The starting design was a 119-residue nanobody modelled against a thioredoxin domain protein from Halobacteriales. All structures and binding outcomes described here were predicted by computation, and none was measured in an experiment.

Target sequence: MTVTLKDFYADWCGPCKTQDPILEELEADWGDVSFEKINVDEEQDVANEYQVRSLPTLIVENDDGIVERFVGVTQREDLEDALQQASA

Starting design: QVKLQESGGGLVQPGGSLRLSCASSVPISSFYLLGWYRQAPGKQRELVAGIFDSGRTLYADSVKGRFTISRDDAKNTVFLQMNSLTTEDTAVYYCNAREIEGNSFTDYWGQGTQVTVSS

In silico complex, binder last:
Amino acid sequence: MTVTLKDFYADWCGPCKTQDPILEELEADWGDVSFEKINVDEEQDVANEYQVRSLPTLIVENDDGIVERFVGVTQREDLEDALQQASA
Amino acid sequence: QVKLQESGGGLVQPGGSLRLSCASSVPISSFYLLGWYRQAPGKQRELVAGIFDSGRTLYADSVKGRFTISRDDAKNTVFLQMNSLTTEDTAVYYCNAREIEGNSFTDYWGQGTQVTVSS
């Protein structure tokens, strides 16, 4: 089961800067998960595909599809719960 | 109400050129990002070119060196100059404008203009 966390961001998004260190710490502990950063201004087709309109948006997905979507700064505990669910 | 209207599409021979225009009902200076997308039959809509309020541009790899996006704020118009056209460029071309508010964005779309590249 391939698990991916997609981080949708933009340079104009202040709260995205708050989200960044949370994701960096999470990535250090979850080495089997693919962490992808997607700049919505440079990858508009991907942002449209996932219907992203507000930032930050974090999407946890696996081979079966989207497991969970978070809008706004999301704390480590909620992300870890989604990652565990996606890995099961 | 934001209204975008494309024009300049049509039938053109391979190797030819077209210039698309997108007229806006509001000042284009109010948008953070303006762009052109295209959709060929049976394919997903894809980004062709974008231009930021700063003047910075983006291009899909398939059109780099052949297409040029530009803007004329006095005319409220965005242009796409398309040179060295091939049949792979055949698609409906859509104008897009992105507005930012807080940490959210809104995209506005035109109705599209058909470009057909055929002998």

Numbering runs sequentially along each chain, not by an antibody scheme, and residues are the binder's unless assigned to the target. CDR3 paired backbone to backbone with a target loop, N103 with target L55 and F105 with target R53. Y32, I100 and F105 lay against target W12. At an acidic patch, R98 formed a salt bridge with target D41, and R56 with target E42. Each variant was compared with its parent, the best design at that point.

The first variant combined F52S and L58W in CDR2 with F105Y in CDR3. F52 had rested on target D41, L58 had grazed target D41 and E42, and F105 had nestled among target W12, V40, V52, R53 and L55. In predicted binding, the substitutions made the binder inferior to the parent. S52 and W58 made no lasting contact, while Y105 gained a hydrogen bond to the backbone of target V52 but left target L55. Lost packing at position 52 or 105 may have been responsible.

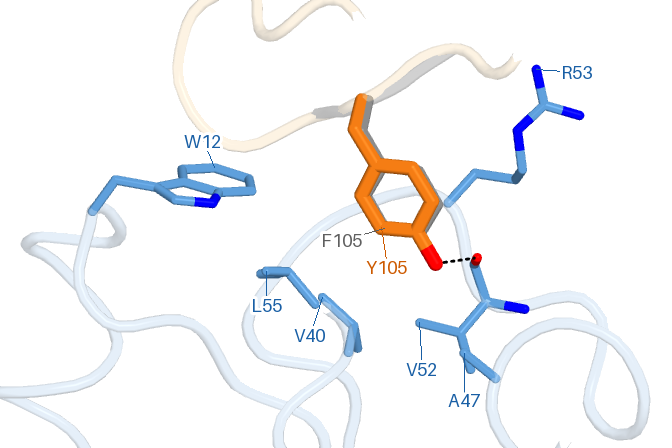
F105Y is shown with target W12, V40, V52, R53 and L55, the old side chain in gray, the new in orange and target residues in blue. Here and below, any dashes link polar atoms that lie close in one sampled model; only those that persist from model to model count as bonds in the text.

F52R, L58R and G102F altered the same CDR2 pair and a CDR3 glycine that had skimmed target W12. With these in place, the binder was expected to bind less well. R58 hydrogen-bonded to the backbone of target E42, but R52 found no steady partner and F102 stayed marginal. Both position 52 and L33 stopped packing against target D41, which may have outweighed the gains.

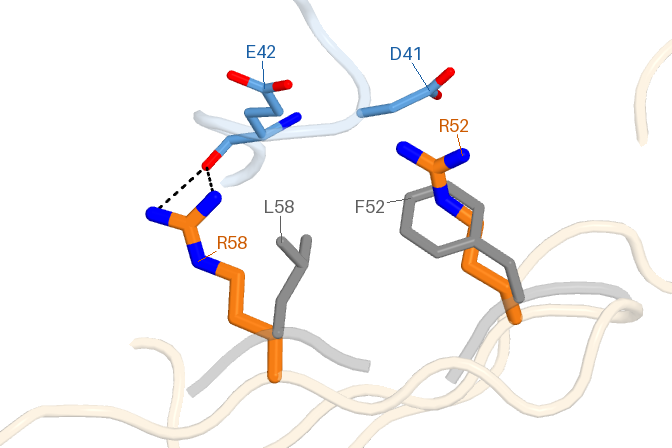
L58R and F52R are shown with target D41 and E42.

T106I changed a CDR3 residue that had no persistent contact with the target. The result was a tighter predicted binder, which became the parent. I106 made no steady contact either, but the pose shifted. Y32 left target W12 to hydrogen-bond with target D41 and Q44, and L33 moved from target D41 to Q44. The effect was presumably indirect, since contacts at position 106 did not explain it.

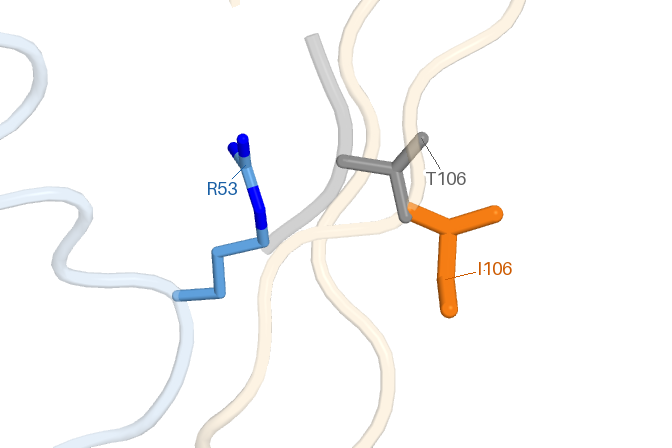
T106I is shown with target R53.

E99D, E101S and F105L replaced two CDR3 glutamates without regular target partners and the ring lying on target W12, V40 and R53. The modelled grip on the target loosened greatly. L105 kept the backbone bond to target R53 but no longer packed against that residue. Leucine may have covered this surface less well than a ring, although the glutamate substitutions could also have disturbed the loop.

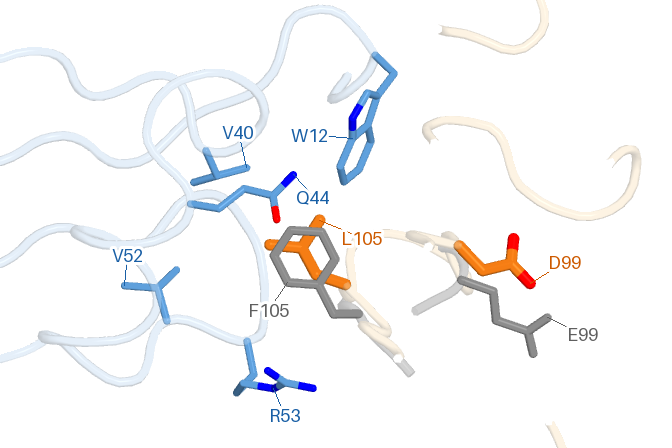
F105L and E99D are shown with target W12, V40, Q44, V52 and R53.

I100V, G102Q and S104D all lay in CDR3, where I100 had pressed on target W12, G102 had brushed it, and S104 had packed against and hydrogen-bonded to target S54. Their computed effect was to reduce binding. V100 still met target W12, and D104 kept the hydrogen bond without the packing. The pose also moved and Y32 lost its hydrogen bonds, a possible source of the decline.

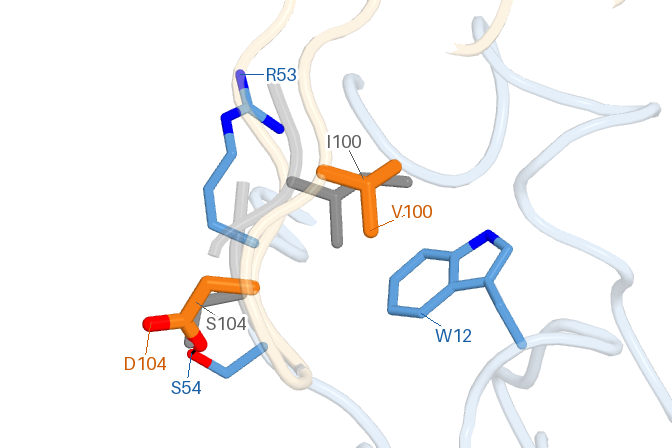
S104D and I100V are shown with target W12, R53 and S54.

G102L, N103F and F105E changed the glycine near target W12, the asparagine against target P15 and the ring against target W12 and V40. They were predicted to destabilize the complex severely. No reliable pose emerged, so new contacts could not be read. Placing a carboxylate on a largely nonpolar surface was a plausible cause, though it was not tested alone.

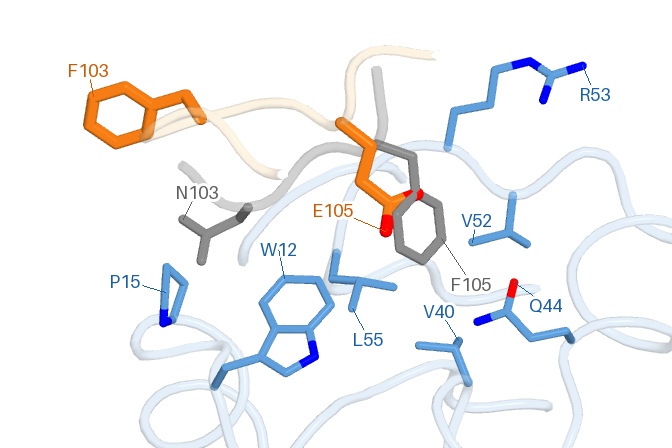
N103F and F105E are overlaid on the parent's pose, with target W12, P15, V40, R53 and L55.

L33S, R56F and R98Y spanned all three CDRs. L33 had leaned on target Q44, R56 had bonded to the backbone of target D41, and R98 had hydrogen-bonded to target Q44 and N48. The variant was far inferior to the parent in predicted binding. Its placement was uncertain, but removing two arginines probably made it a poorer match for the acidic patch.

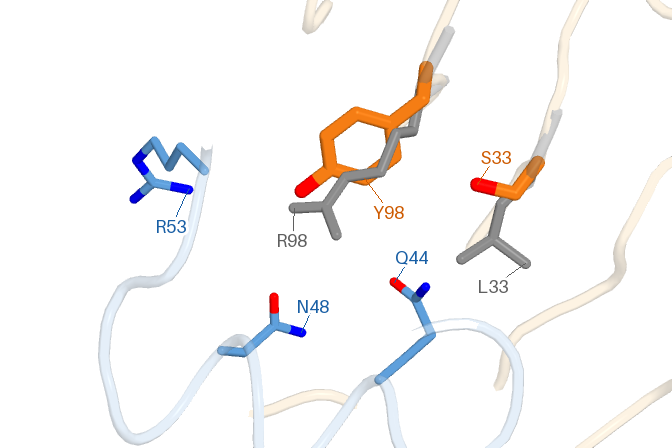
R98Y and L33S are overlaid on the parent's pose, with target Q44, N48 and R53.

Y32W enlarged the CDR1 residue that had hydrogen-bonded to target D41 and Q44. With tryptophan in place, the binder was expected to bind much worse. It adopted no well-defined pose. The bulkier ring, lacking a hydroxyl, may have fitted poorly against these polar side chains.

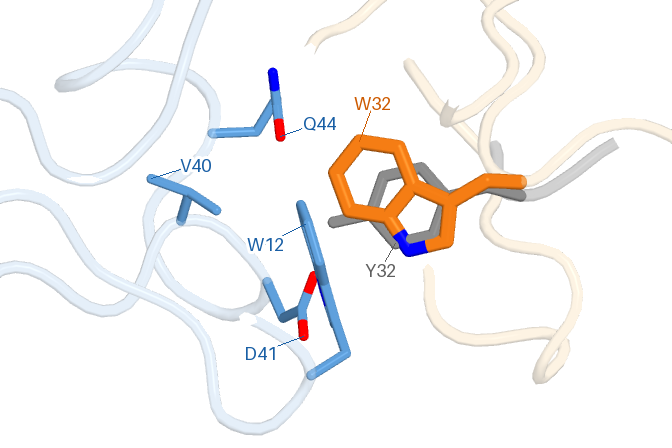
Y32W is shown with target W12, V40, D41 and Q44.

L33R, S104R and D107N replaced residues that had, respectively, touched target Q44, hydrogen-bonded to target S54 and formed a salt bridge with target R53. The result was a far looser predicted binder, with no dependable position on the target. Losing an acid and adding an arginine near target R53 could have introduced repulsion, and either long side chain could have caused crowding.

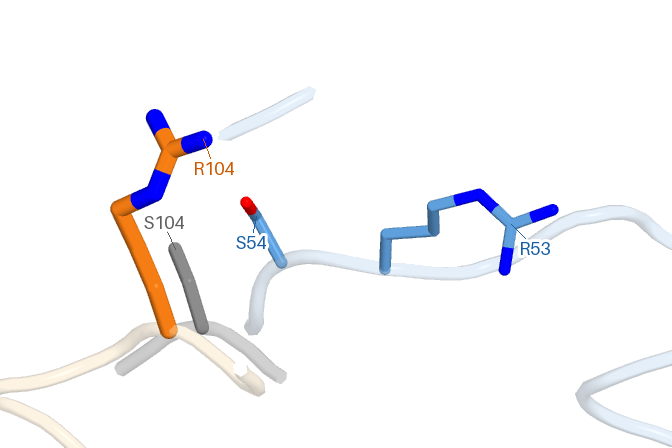
S104R is overlaid on the parent's pose, with target R53 and S54.

Y32S put a small hydroxyl side chain in place of the tyrosine that reached target D41 and Q44. The computed grip loosened. S32 had no stable contact, and in the shifted pose R56 lost its bond to the backbone of target D41. Serine was probably too short to stand in for tyrosine.

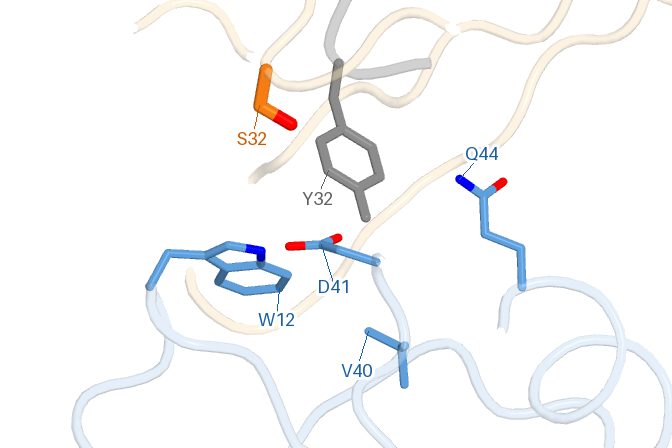
Y32S is shown with target W12, V40, D41 and Q44.

R98Q neutralized the CDR3 arginine that had bonded to target Q44 and N48 while lying near the like charge of target R53. Its predicted effect was to reduce binding sharply, and no trustworthy pose remained. Any relief of repulsion was apparently outweighed by the loss of arginine's reach, its hydrogen bonding or its attraction to the acidic patch.

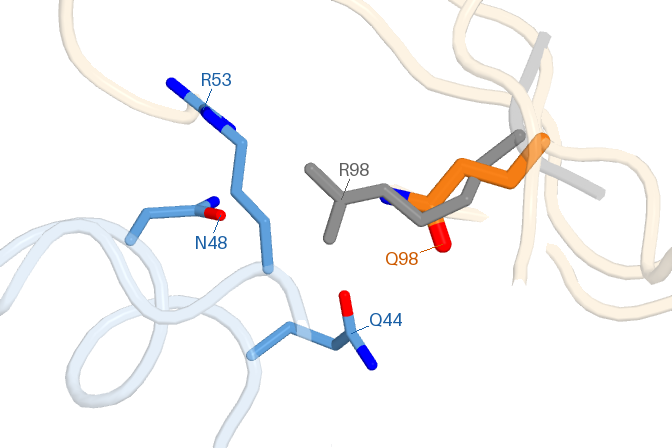
R98Q is overlaid on the parent's pose, with target Q44, N48 and R53.

Y32Q, F52Y and G102D came together. Y32 had hydrogen-bonded to target D41 and Q44, which F52 only grazed, and G102 had lightly touched target W12. The substitutions stabilized the modelled complex, and this variant, still carrying T106I, became the parent. Q32 made no steady contact and D102 remained peripheral, but Y52 packed against and hydrogen-bonded to target D41. The pose shifted, returning L33 and the R98 salt bridge to that aspartate. The new hydroxyl may have taken over the role of Y32, although no variant isolated it.

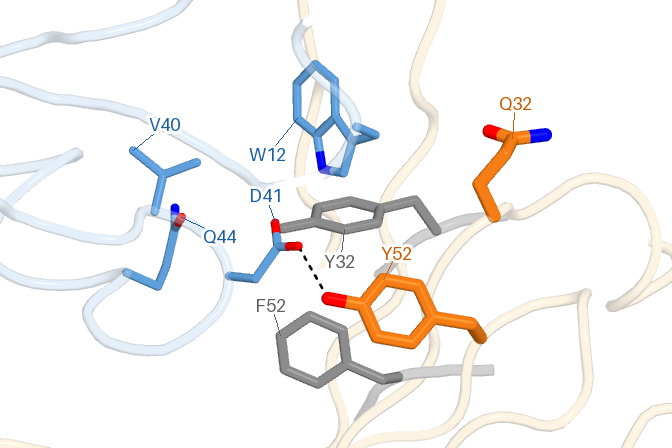
Y32Q and F52Y are shown with target W12, V40, D41 and Q44.

N103L, S104N and F105I rewrote the CDR3 stretch that ran along target R53, S54 and L55, with F105 also covering target W12, V40 and V52. In expected binding, the variant was greatly inferior to the parent. It could not be placed with confidence. A branched aliphatic residue may have been a poor replacement for the ring, though the neighbouring substitutions could have contributed.

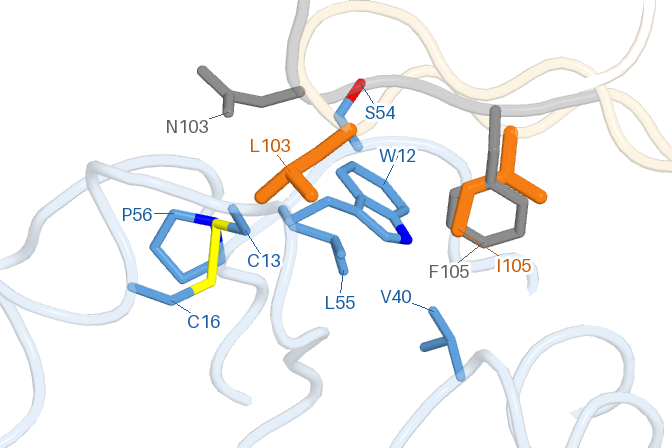
F105I and N103L are overlaid on the parent's pose, with target W12, C13, V40, S54 and L55.

L58V, R98V and I100L altered a marginal contact with target D41 and E42, the arginine bonded to target D41 and the backbone of target V40, and a contact with target W12. With these in place, the binder was predicted to bind far worse. No clear pose was found, consistent with valine being unable to supply the arginine's polar bonds.

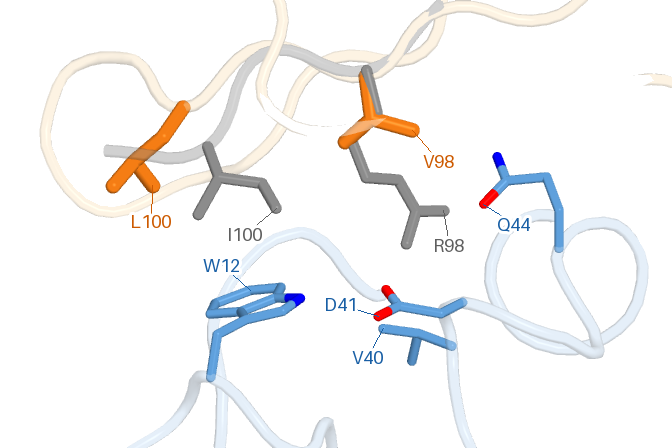
R98V and I100L are overlaid on the parent's pose, with target W12, V40, D41 and Q44.

N103W enlarged the CDR3 residue that had rested on target P15 and paired with the backbone of target L55. The result was a looser predicted binder than the parent. W103 kept these interactions and also reached target W12 and C13, so the contacts did not explain the loss.

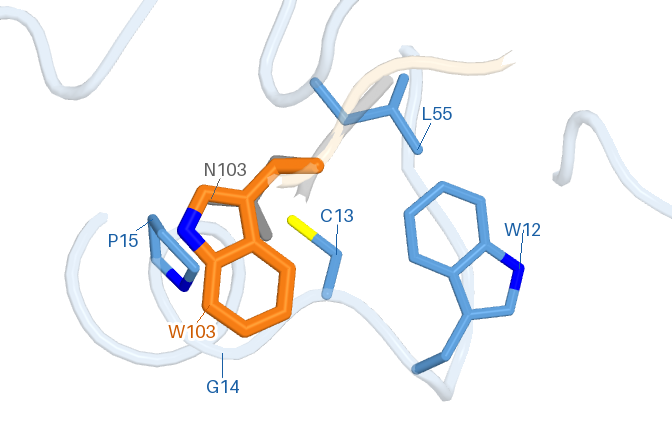
N103W is shown with target W12, C13, G14, P15 and L55.

L33P, R98T and S104D replaced the leucine and arginine engaging target D41 and the serine bonded to target S54. The modelled grip slackened drastically, leaving the binding geometry unresolved. Loss of the salt bridge and a more negative charge probably suited the acidic patch poorly, and proline may have distorted CDR1.

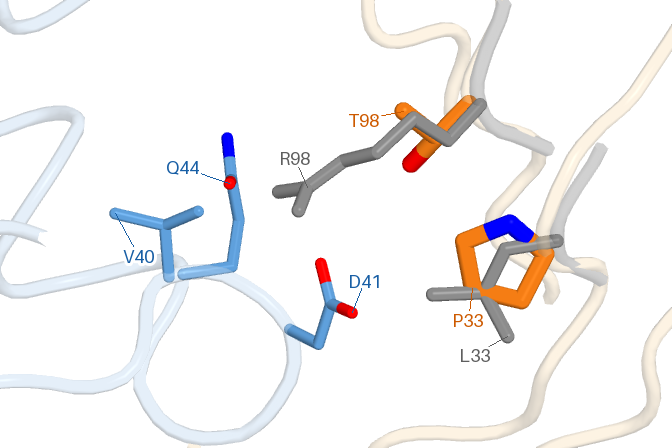
R98T and L33P are overlaid on the parent's pose, with target V40, D41 and Q44.

Y52P, R56W and R98V changed the tyrosine and arginine bonded to target D41, along with R56, which in this parent formed a salt bridge with target D11. Their computed effect was a large reduction in binding, and no credible pose resulted. The likely reason was that nonpolar side chains could not replace the polar partners of these aspartates.

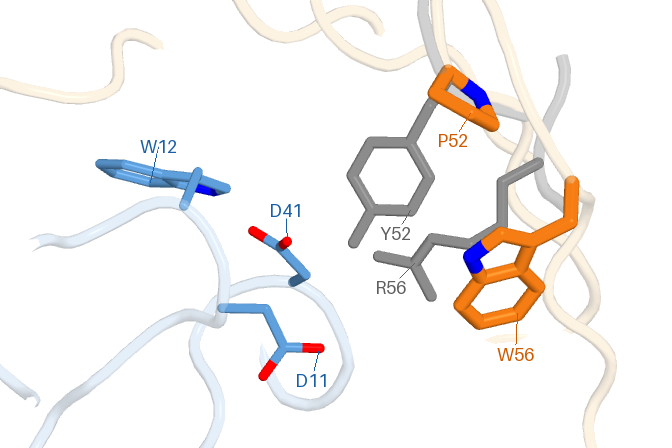
R56W and Y52P are overlaid on the parent's pose, with target D11, W12 and D41.

R98N, I100L and D102M lay in CDR3, where R98 had held target V40 and D41, I100 had lain on target W12, and D102 had just reached it. They were predicted to destabilize the complex strongly. The pose was indeterminate. Asparagine was probably too short and lacked the charge to replace arginine, as R98Q had suggested for glutamine.

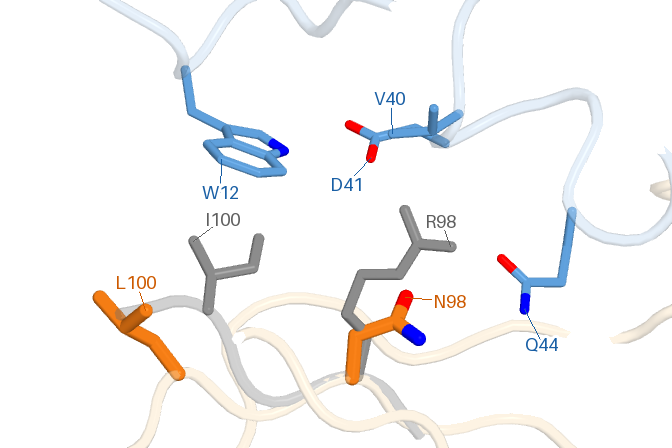
R98N and I100L are overlaid on the parent's pose, with target W12, V40, D41 and Q44.

The best design overall carried Y32Q, F52Y, G102D and T106I. It was predicted to bind far better than the starting design, with a confidently modelled interface.

Final design: QVKLQESGGGLVQPGGSLRLSCASSVPISSFQLLGWYRQAPGKQRELVAGIYDSGRTLYADSVKGRFTISRDDAKNTVFLQMNSLTTEDTAVYYCNAREIEDNSFIDYWGQGTQVTVSS

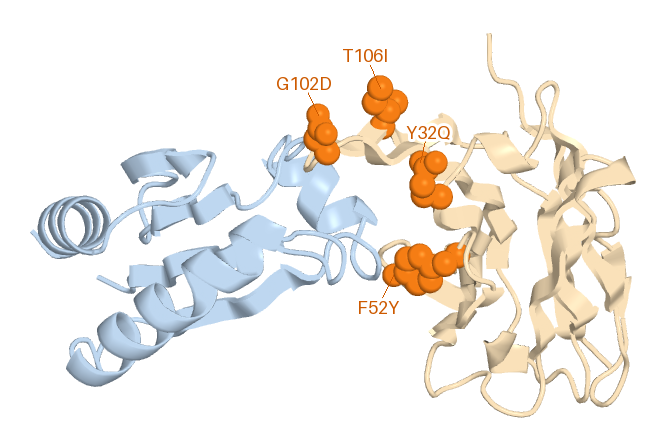
The whole final complex is shown with the target in pale blue, the binder in pale orange and the side chains that differ from the start as orange spheres.

Against this target, the predictions favored a binder that engaged the acidic patch and the surface around target W12 together. At the patch, they favored arginine at position 98, where every variant with a replacement fared far worse, including R98Q alone. The best design also met target D41 with nonpolar L33 and hydrogen-bonding Y52, and target D11 with positively charged R56. Its framework added contacts that were never varied: Y37 and W109 on target Q44, R45 on target D45 and L47 on target E42.

Along CDR3, the predictions favored isoleucine at 100, small polar residues at 103 and 104, and phenylalanine at 105, with the backbone paired to target R53 and L55. The evidence for positions 100, 104 and 105 came only from combined substitutions. Isoleucine at 106 was favored on its own, despite making no steady contact. The changes to avoid were replacing R98, placing tryptophan at 32 or 103, shrinking Y32 to serine by itself and, less certainly, replacing F105.